Researcher: The target is a DUF951 domain-containing protein from Bacillota: MKQEYTVGDIVETKKPHPCGSREWEITRTGADYKIKCQGCGRIVMLSYPDFIRRVKRITKKNGQA

The starting antibody Fv is: VH: QVQLVQSGAEVKKPGSSVKVSCKASGGSILDLVISWVRQAPGQGLEWMGWIVPDFIETNYAQKFQGRVIITADESSNTAYMELNSLKSEDTAVYYCAKLLYDEGGRGDYDLGNGLDIWGQGTMVTVSS VL: DIVLTQTPLSLPVSLGDQASISCRSSQSLLDPKLGQTLHWYLQKPGQSPKLLIYKASNRASGVPDRFSGSGSGTDFTLKISRVEAEDLGVYFCSQSLINYPTTFGAGTKLELK

Modelled complex:
């Protein structure tokens, strides 16, 4: 079963962004994902396969307390 | 040890394009951050942009925005810089260089670091 | 863009001399998380630039300890305690402050008298 990723989720990537952060907010889903680095605010766009290959886990689900 | 080897010198006419390659060895291009820097004859160094291949992320100097395309190809372990609409003032040596890998306990690199390994340079001459 | 002003632009020396090169930035280069984002390079004739000092004061791998960097904020200095023939060339400072385009100083030519 595919892991369900939603806009607003925070994910950890396997490698850090060059700003030193590993945490990213998902700002768009679909065939392409946009993610926003939580350390520096840069936004990158990855195809779904590229996104999946780089994500380690969800660290915070959107809408969860 | 990472090494960067660039493609050979090119002579181009105004209005054409050039694509310079930068092949990495001793490590994966996906673990690097690559900058492109040029130097016109007798002039200083001018940063053009960088790529973070692992995130498919680029950043270009405003002067080159719209004319430069920086890419990377994992399968060939090579970064590329393409400069379009060439003019005589684009005559320069073009370098690729990688961001320093910070060995200080985290095994990370950061954009605030210097460029520790440089390619040998590629002379691009634009003349009519 | 952040302007880096190097002085002097030409520095004639004898072998064995001490040398000192200044780099002044139009704004602070300190990043709270990344530190002093100022670096020094040497470019010998016909060669690529070589990193000497990163983040103001850290020697890059393989750089002899006669090279030292100091300074903070807007004022930085590169010192060579005893100039050797292999040290001749053009020295550049460069800044990589986050969210600013990278820029370089105009260079300082270290040359024999």
């Amino acid at each position: 079963m595919k892991q369900e990723y939603t806009v607003g989720d925070i994910v950890e990537t396997k490698k850090p962004h060059p700003c030193g952060s590993r945490e990213w907010e998902i700002t768009r889903t679909g065939a392409d994902y946009k993610i926003k680095c939580q350390g520096c605010g840069r936004i990158v766009m990855l195809s779904y396969p590229d996104f999946i290959r780089r994500v380690k886990r969800i660290t915070k689900k959107n809408g969860q307390a | 040890q990472v090494q960067l080897v660039q493609s050979g010198a090119e002579v181009k006419k105004p209005g054409s394009s050039v694509k310079v390659s930068c092949k990495a060895s001793g490590g994966s291009i996906l673990d690097l951050v690559i900058s492109w820097v040029r130097q016109a004859p007798g002039q200083g160094l001018e940063w053009m942009g960088w790529i973070v291949p692992d995130f498919i992320e680029t950043n270009y100097a405003q002067k080159f925005q719209g004319r430069v395309i920086i890419t990377a190809d994992e399968s060939s372990n090579t970064a590329y810089m393409e400069l379009n609409s060439l003019k005589s003032e684009d005559t320069a040596v073009y370098y690729c260089a990688k961001l320093l890998y910070d060995e200080g306990g985290r095994g990370d690199y950061d954009l605030g670091n210097g460029l520790d390994i440089w390619g040998q340079g590629t002379m691009v001459t634009v003349s009519s | 863009d952040i302007v880096l002003t190097q002085t002097p632009l030409s520095l004639p020396v004898s072998l064995g001399d001490q040398a000192s090169i200044s780099c002044r930035s139009s704004q602070s280069l300190l990043d709270p998380k990344l530190g002093q984002t100022l670096h020094w390079y040497l470019q010998k004739p016909g060669q690529s630039p070589k990193l000497l000092i990163y983040k103001a004061s850290n020697r890059a791998s393989g750089v002899p300890d006669r090279f030292s960097g100091s300074g903070s904020g807007t004022d930085f200095t590169l010192k060579i305690s005893r100039v050797e023939a292999e040290d001749l060339g053009v020295y550049f400072c460069s800044q990589s402050l986050i969210n600013y385009p990278t820029t370089f100083g105009a260079g300082t030519k270290l040359e024999l008298k």

Modeller: Every structure and change in binding here is computed rather than measured.

Researcher: Numbering each chain sequentially, with H: for heavy, L: for light and no prefix for the target, the first step is H:E57Q with H:Y109L. H:E57 hydrogen-bonds to H17 and salt-bridges R42; H:Y109 touches P18. Does the binder hold on any differently?

Modeller: Yes, it is predicted to lose hold, so the start remains the baseline. No reliable pose emerges, but losing the charge paired with R42 may contribute.

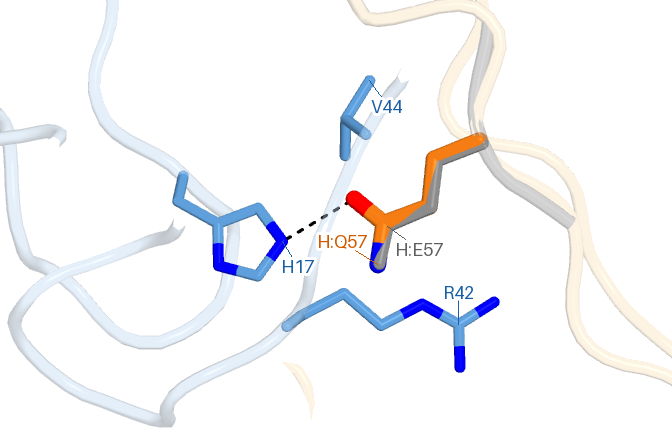
H:E57Q beside H17, R42 and V44, with the old side chain gray, the new orange and target residues blue. In every panel, a dashed line is a polar contact in that particular model; the description keeps to bonds found in a majority of the models.

Researcher: How do H:D54Y and H:D110Y affect recognition? H:D54 contacts K15 and, through its backbone, R54; H:D110 grazes P18.

Modeller: Predicted recognition improves greatly, making this the baseline. H:Y54 lies against K15 and R54 and hydrogen-bonds to K15's backbone, while H:Y110 forms a backbone bond with P18. Rings plausibly suit proline and the long hydrocarbon stems of lysine and arginine, though either mutation could dominate.

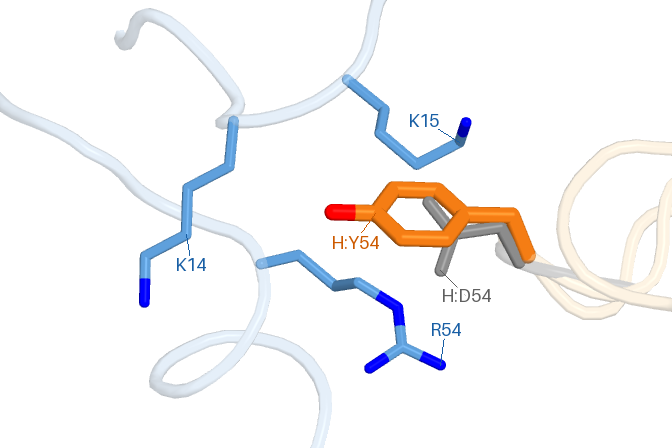
H:D54Y beside K14, K15 and R54.

Researcher: H:Y54G removes that ring, and H:L111Y replaces a leucine touching P18 and C19. Will this variant bind worse?

Modeller: Yes, far worse in the prediction; the baseline stays. H:Y111 touches H17, P18 and C19, but H:G54 keeps only its backbone bond to R54. Lost packing and a floppier loop are likely costs.

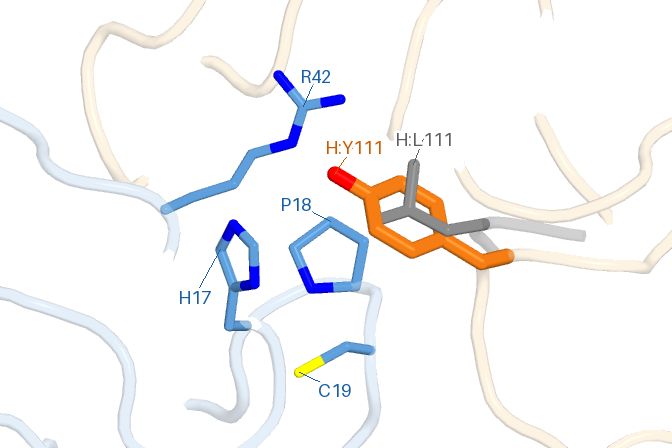
H:L111Y beside H17, P18 and C19.

Researcher: Tell me if H:F55L with H:Y110F compromises binding. H:F55 sits among T13, P16, H17, P18 and W24; H:Y110 rests on P18.

Modeller: Yes, predicted binding is badly compromised, and neither is kept. H:F110 preserves its contacts, whereas H:L55 reaches only H17 and W24, suggesting that leucine underfills this site.

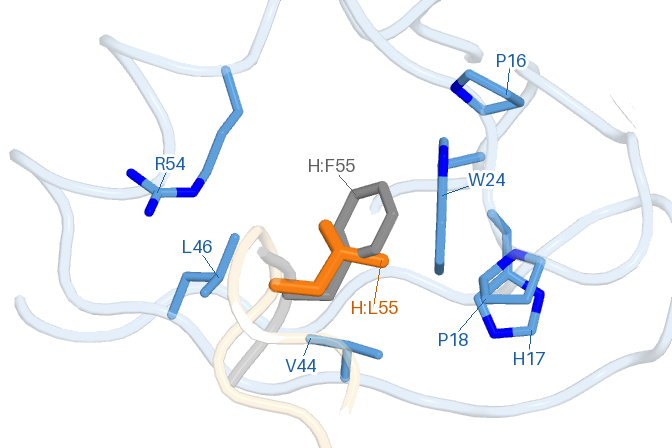
H:F55L beside P16, H17, P18 and W24.

Researcher: H:V52 touches P18, and H:Y54 spans K15 and R54. With H:V52F and H:Y54E, does the hold change?

Modeller: Yes, the modelled hold weakens, so the baseline stands. H:F52 still meets P18, but H:F55 no longer does. H:E54 gains a salt bridge to R54, which may not repay the lost ring; extra bulk at H:52 could also interfere.

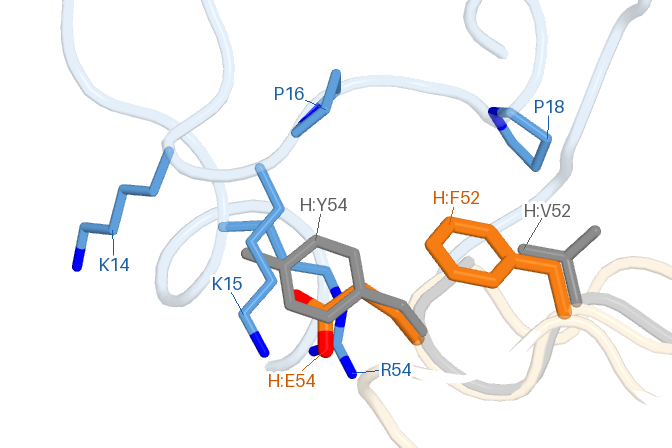
H:Y54E and H:V52F beside K15, P18 and R54.

Researcher: What do H:L30I and H:F55D do to recognition? H:L30 brushes K15, while H:F55 nestles by H17 and W24.

Modeller: Predicted recognition suffers severely, and both are dropped. The pose is too uncertain to read, but a small charged group probably sits poorly where the phenyl ring fits.

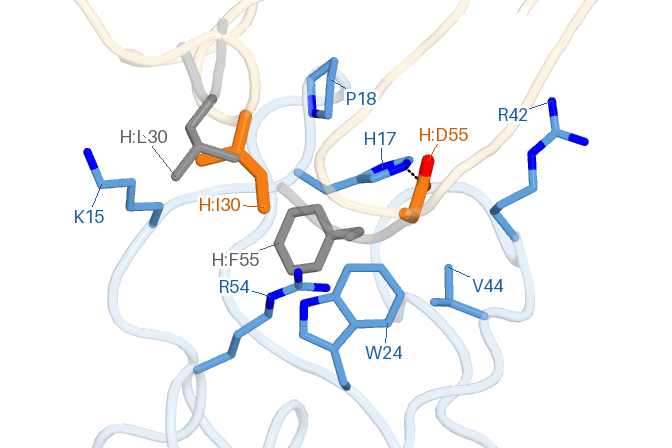
H:F55D and H:L30I beside K15, H17 and W24.

Researcher: Will H:Y54F with H:D108S bind worse? The tyrosine hydrogen-bonds to K15's backbone, and the aspartate touches P16.

Modeller: No, about equally by prediction, leaving the baseline unchanged. H:F54 still lies against K15 and R54, while H:S108 makes no lasting contact. The ring at H:54 seems to matter more than its hydroxyl.

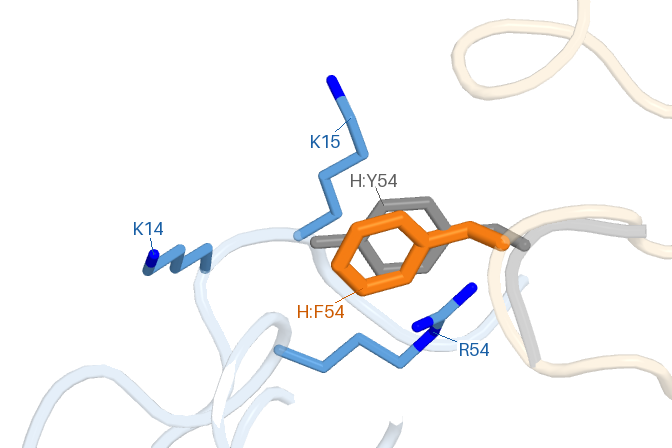
H:Y54F beside K14, K15 and R54.

Researcher: H:Y54R and H:F55R replace the rings facing K15 and W24, respectively. Tell me if that compromises binding.

Modeller: Yes, computed binding falls sharply, so the rings stay. There is no dependable pose; added positive charge near K15 and R54 may compound the loss of aromatic packing.

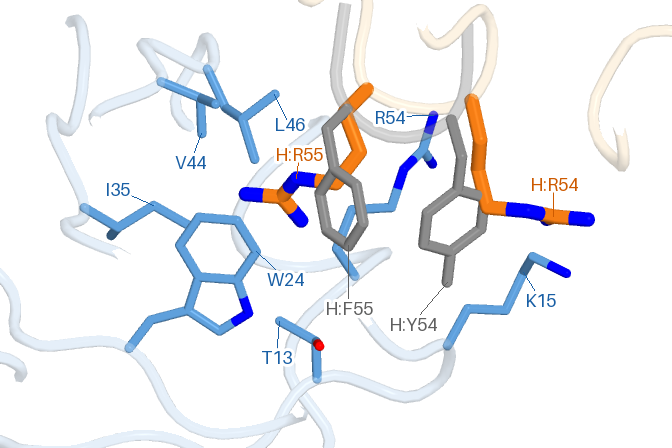
H:F55R and H:Y54R overlaid on the earlier pose, beside K15, W24 and R54.

Researcher: H:I56 touches L46, and H:D102 has no stable target contact. If we swap in H:I56F and H:D102S, is the hold different?

Modeller: Yes, it is predicted to hold on better, and both join the baseline. H:F56 reaches D50 as well as L46, while H:S102 remains uninvolved. The larger ring probably covers more surface, though its effect is not isolated.

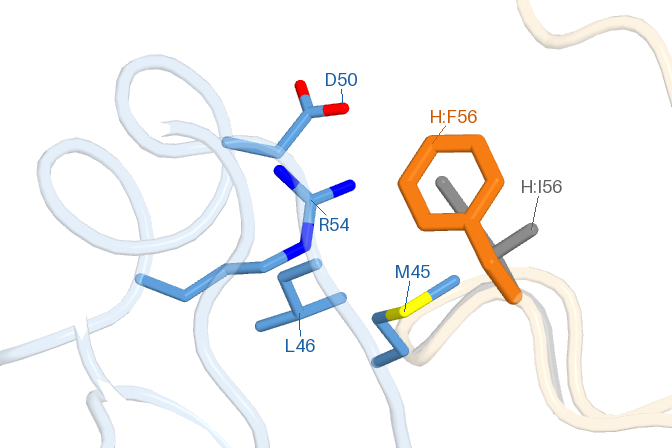
H:I56F beside M45, L46 and D50.

Researcher: Help me understand recognition with H:F55K and H:E57Y. Both old residues touch H17 and V44, and H:E57 pairs with R42.

Modeller: Modelled recognition suffers greatly; the baseline stays. No trustworthy pose results, but giving up both the fitted ring and the salt bridge is a plausible cause.

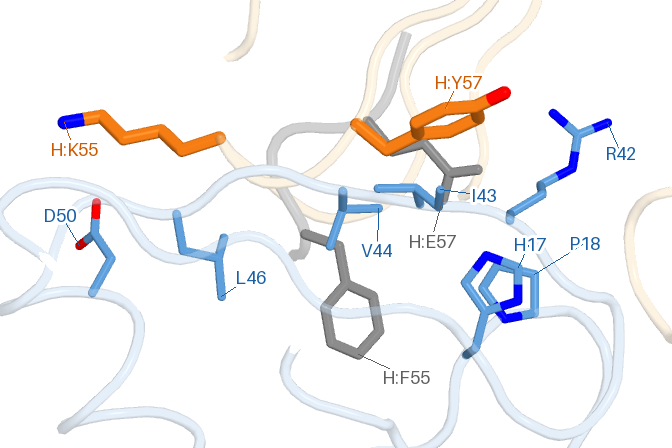
H:F55K and H:E57Y overlaid on the earlier pose, beside H17, R42 and V44.

Researcher: H:D108 now skims G20, and H:L111 contacts P18 and C19. Is H:D108T with H:L111E going to bind worse?

Modeller: No, it is expected to bind about equally, and neither is carried forward. H:T108 touches P16. H:E111 retains leucine's contacts, including a backbone bond to P18 that needs no particular side chain, which may explain the tolerance.

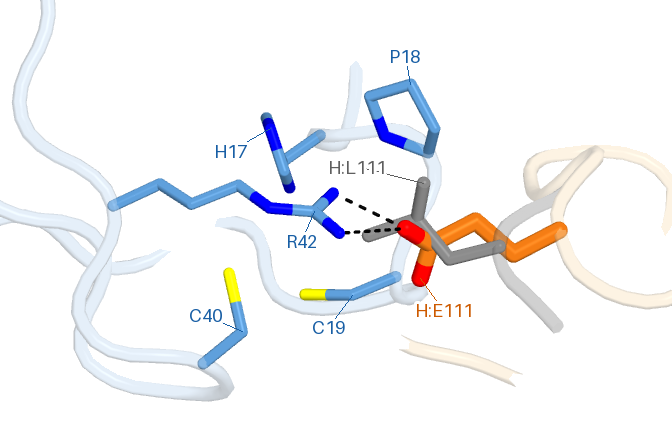
H:L111E beside H17, P18 and C19.

Researcher: Tell me whether H:Y54E with H:F56I compromises binding. H:Y54 leans on K15 and R54, H:F56 on L46 and D50.

Modeller: Yes, predicted binding weakens, so both rings remain. H:E54 salt-bridges K15 and R54, while H:I56 loses D50. Exposed charge pairs, which compete with water, apparently cannot replace what the two rings provide.

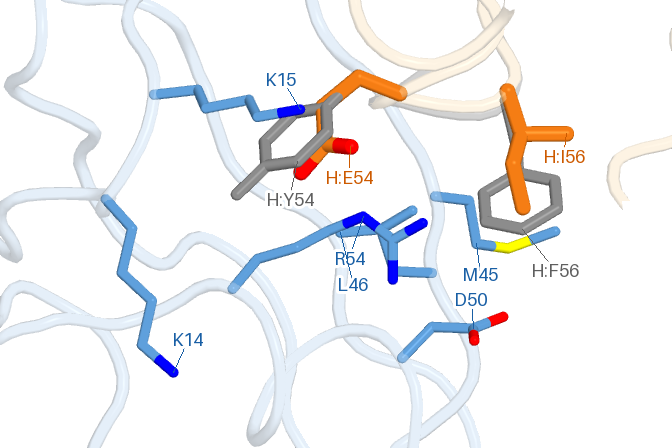
H:Y54E and H:F56I beside K15, L46, D50 and R54.

Researcher: H:L30 grazes K15, and H:L111 sits against P18 and C19. Do H:L30I and H:L111Y together change the hold?

Modeller: Yes, the computed hold improves, giving a new baseline. H:I30 only brushes R54. H:Y111 spreads across P16, H17 and P18, and L:L34 meets C19, although H:110 and H:111 lose their backbone bonds to P18. Tyrosine against the prolines may supply the gain, which would point to glycine as the problem in the earlier H:Y54G, H:L111Y pair.

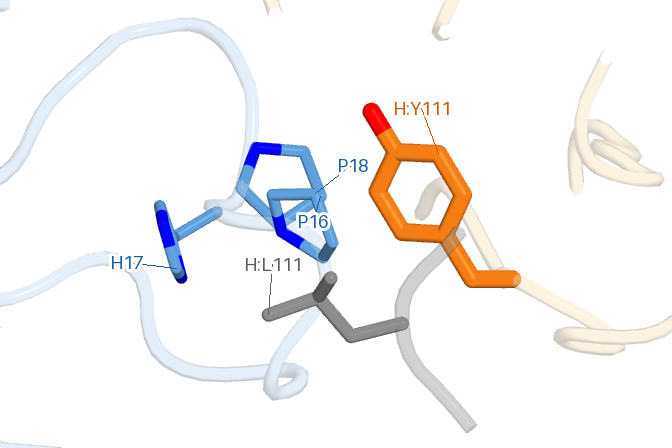
H:L111Y beside P16, H17 and P18, with the old binder overlaid on the new pose.

Researcher: What happens to recognition with H:V33Y and H:F55Y? H:V33 touches P18; H:F55 contacts T13, P16, H17, W24 and V44.

Modeller: Recognition is predicted to suffer, and the baseline stands. H:Y33 hydrogen-bonds to P16's backbone, and H:Y55 to T13 and K15's backbone, yet H:55 and H:111 lose their packing against P16. Crowding from either mutation may outweigh the new bonds.

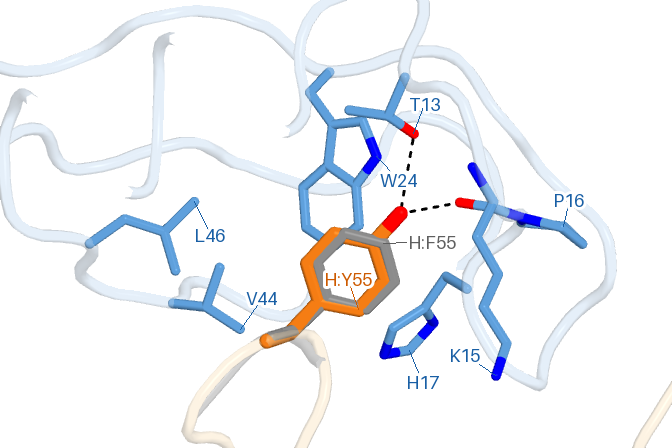
H:F55Y beside T13, K15, H17 and W24.

Researcher: H:D31 and H:N59 barely reach K15 and R42, respectively. Will H:D31E with H:N59D bind worse?

Modeller: No, about equally in the model, so neither is adopted. H:E31 forms a salt bridge with K15, and H:D59 with R42. The cost of shedding water perhaps cancels the attraction.

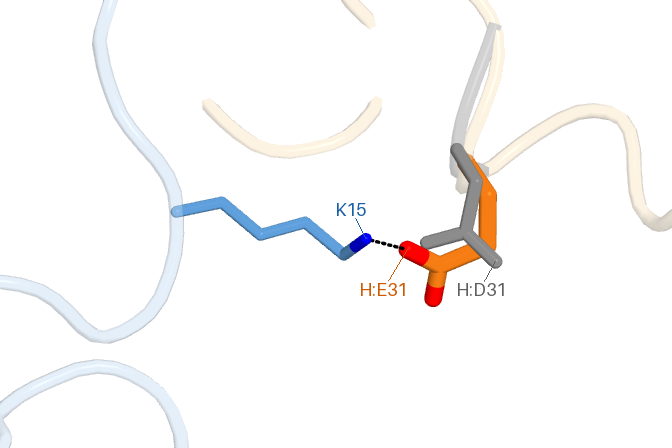
H:D31E beside K15.

Researcher: Tell me if H:D108P with L:N99D compromises binding. H:D108 lightly touches R22, and L:N99 hydrogen-bonds to C40's backbone.

Modeller: Yes, predicted binding is compromised, and the baseline stays. The pose shifts: H:P108 meets P16, while L:D99 loses steady contact. Aspartate cannot donate a hydrogen bond as asparagine can, and proline constrains the loop, so either could be responsible.

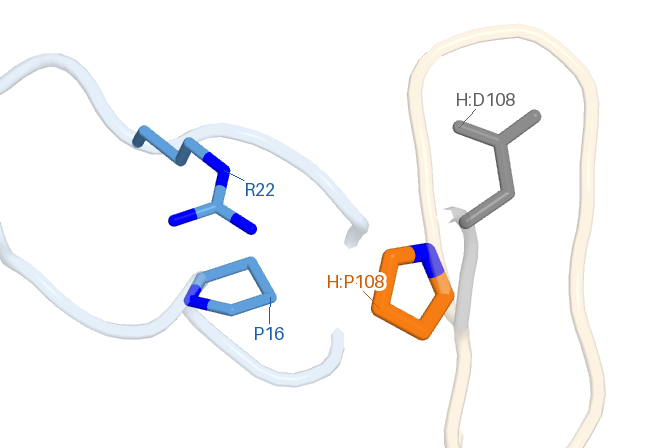
H:D108P beside P16 and R22, with the old binder overlaid on the new pose.

Researcher: Which design is best overall?

Modeller: The one carrying H:L30I, H:D54Y, H:I56F, H:D102S, H:D110Y and H:L111Y, predicted to bind far better than the start: VH: QVQLVQSGAEVKKPGSSVKVSCKASGGSIIDLVISWVRQAPGQGLEWMGWIVPYFFETNYAQKFQGRVIITADESSNTAYMELNSLKSEDTAVYYCAKLLYSEGGRGDYYYGNGLDIWGQGTMVTVSS VL: DIVLTQTPLSLPVSLGDQASISCRSSQSLLDPKLGQTLHWYLQKPGQSPKLLIYKASNRASGVPDRFSGSGSGTDFTLKISRVEAEDLGVYFCSQSLINYPTTFGAGTKLELK

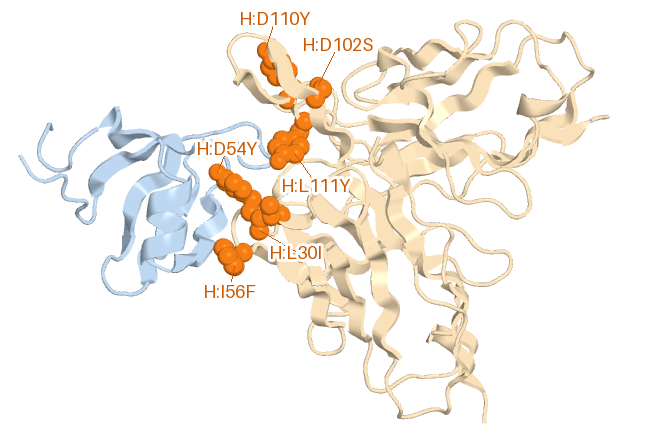
The final complex, with the target pale blue, the binder pale orange and side chains changed from the start as orange spheres.

Researcher: What does this target want from a binder?

Modeller: The predictions favor an aromatic run in the second heavy-chain binding loop: tyrosine or phenylalanine at H:54 against K15 and R54, phenylalanine at H:55 by H17 and W24, and phenylalanine at H:56 over L46 and D50. Beside it, they favor glutamate at H:57 for H17 and R42. Tyrosine at H:111 covers P16 through P18, valines at H:33 and H:52 touch P18, and L:N99 bonds to C40's backbone.

Because mutations come in pairs, individual roles remain inferences. Still, the predictions argue against replacing H:F55 or H:E57, or putting glycine or a charge at H:54, and extra salt bridges at the rim bring no evident gain.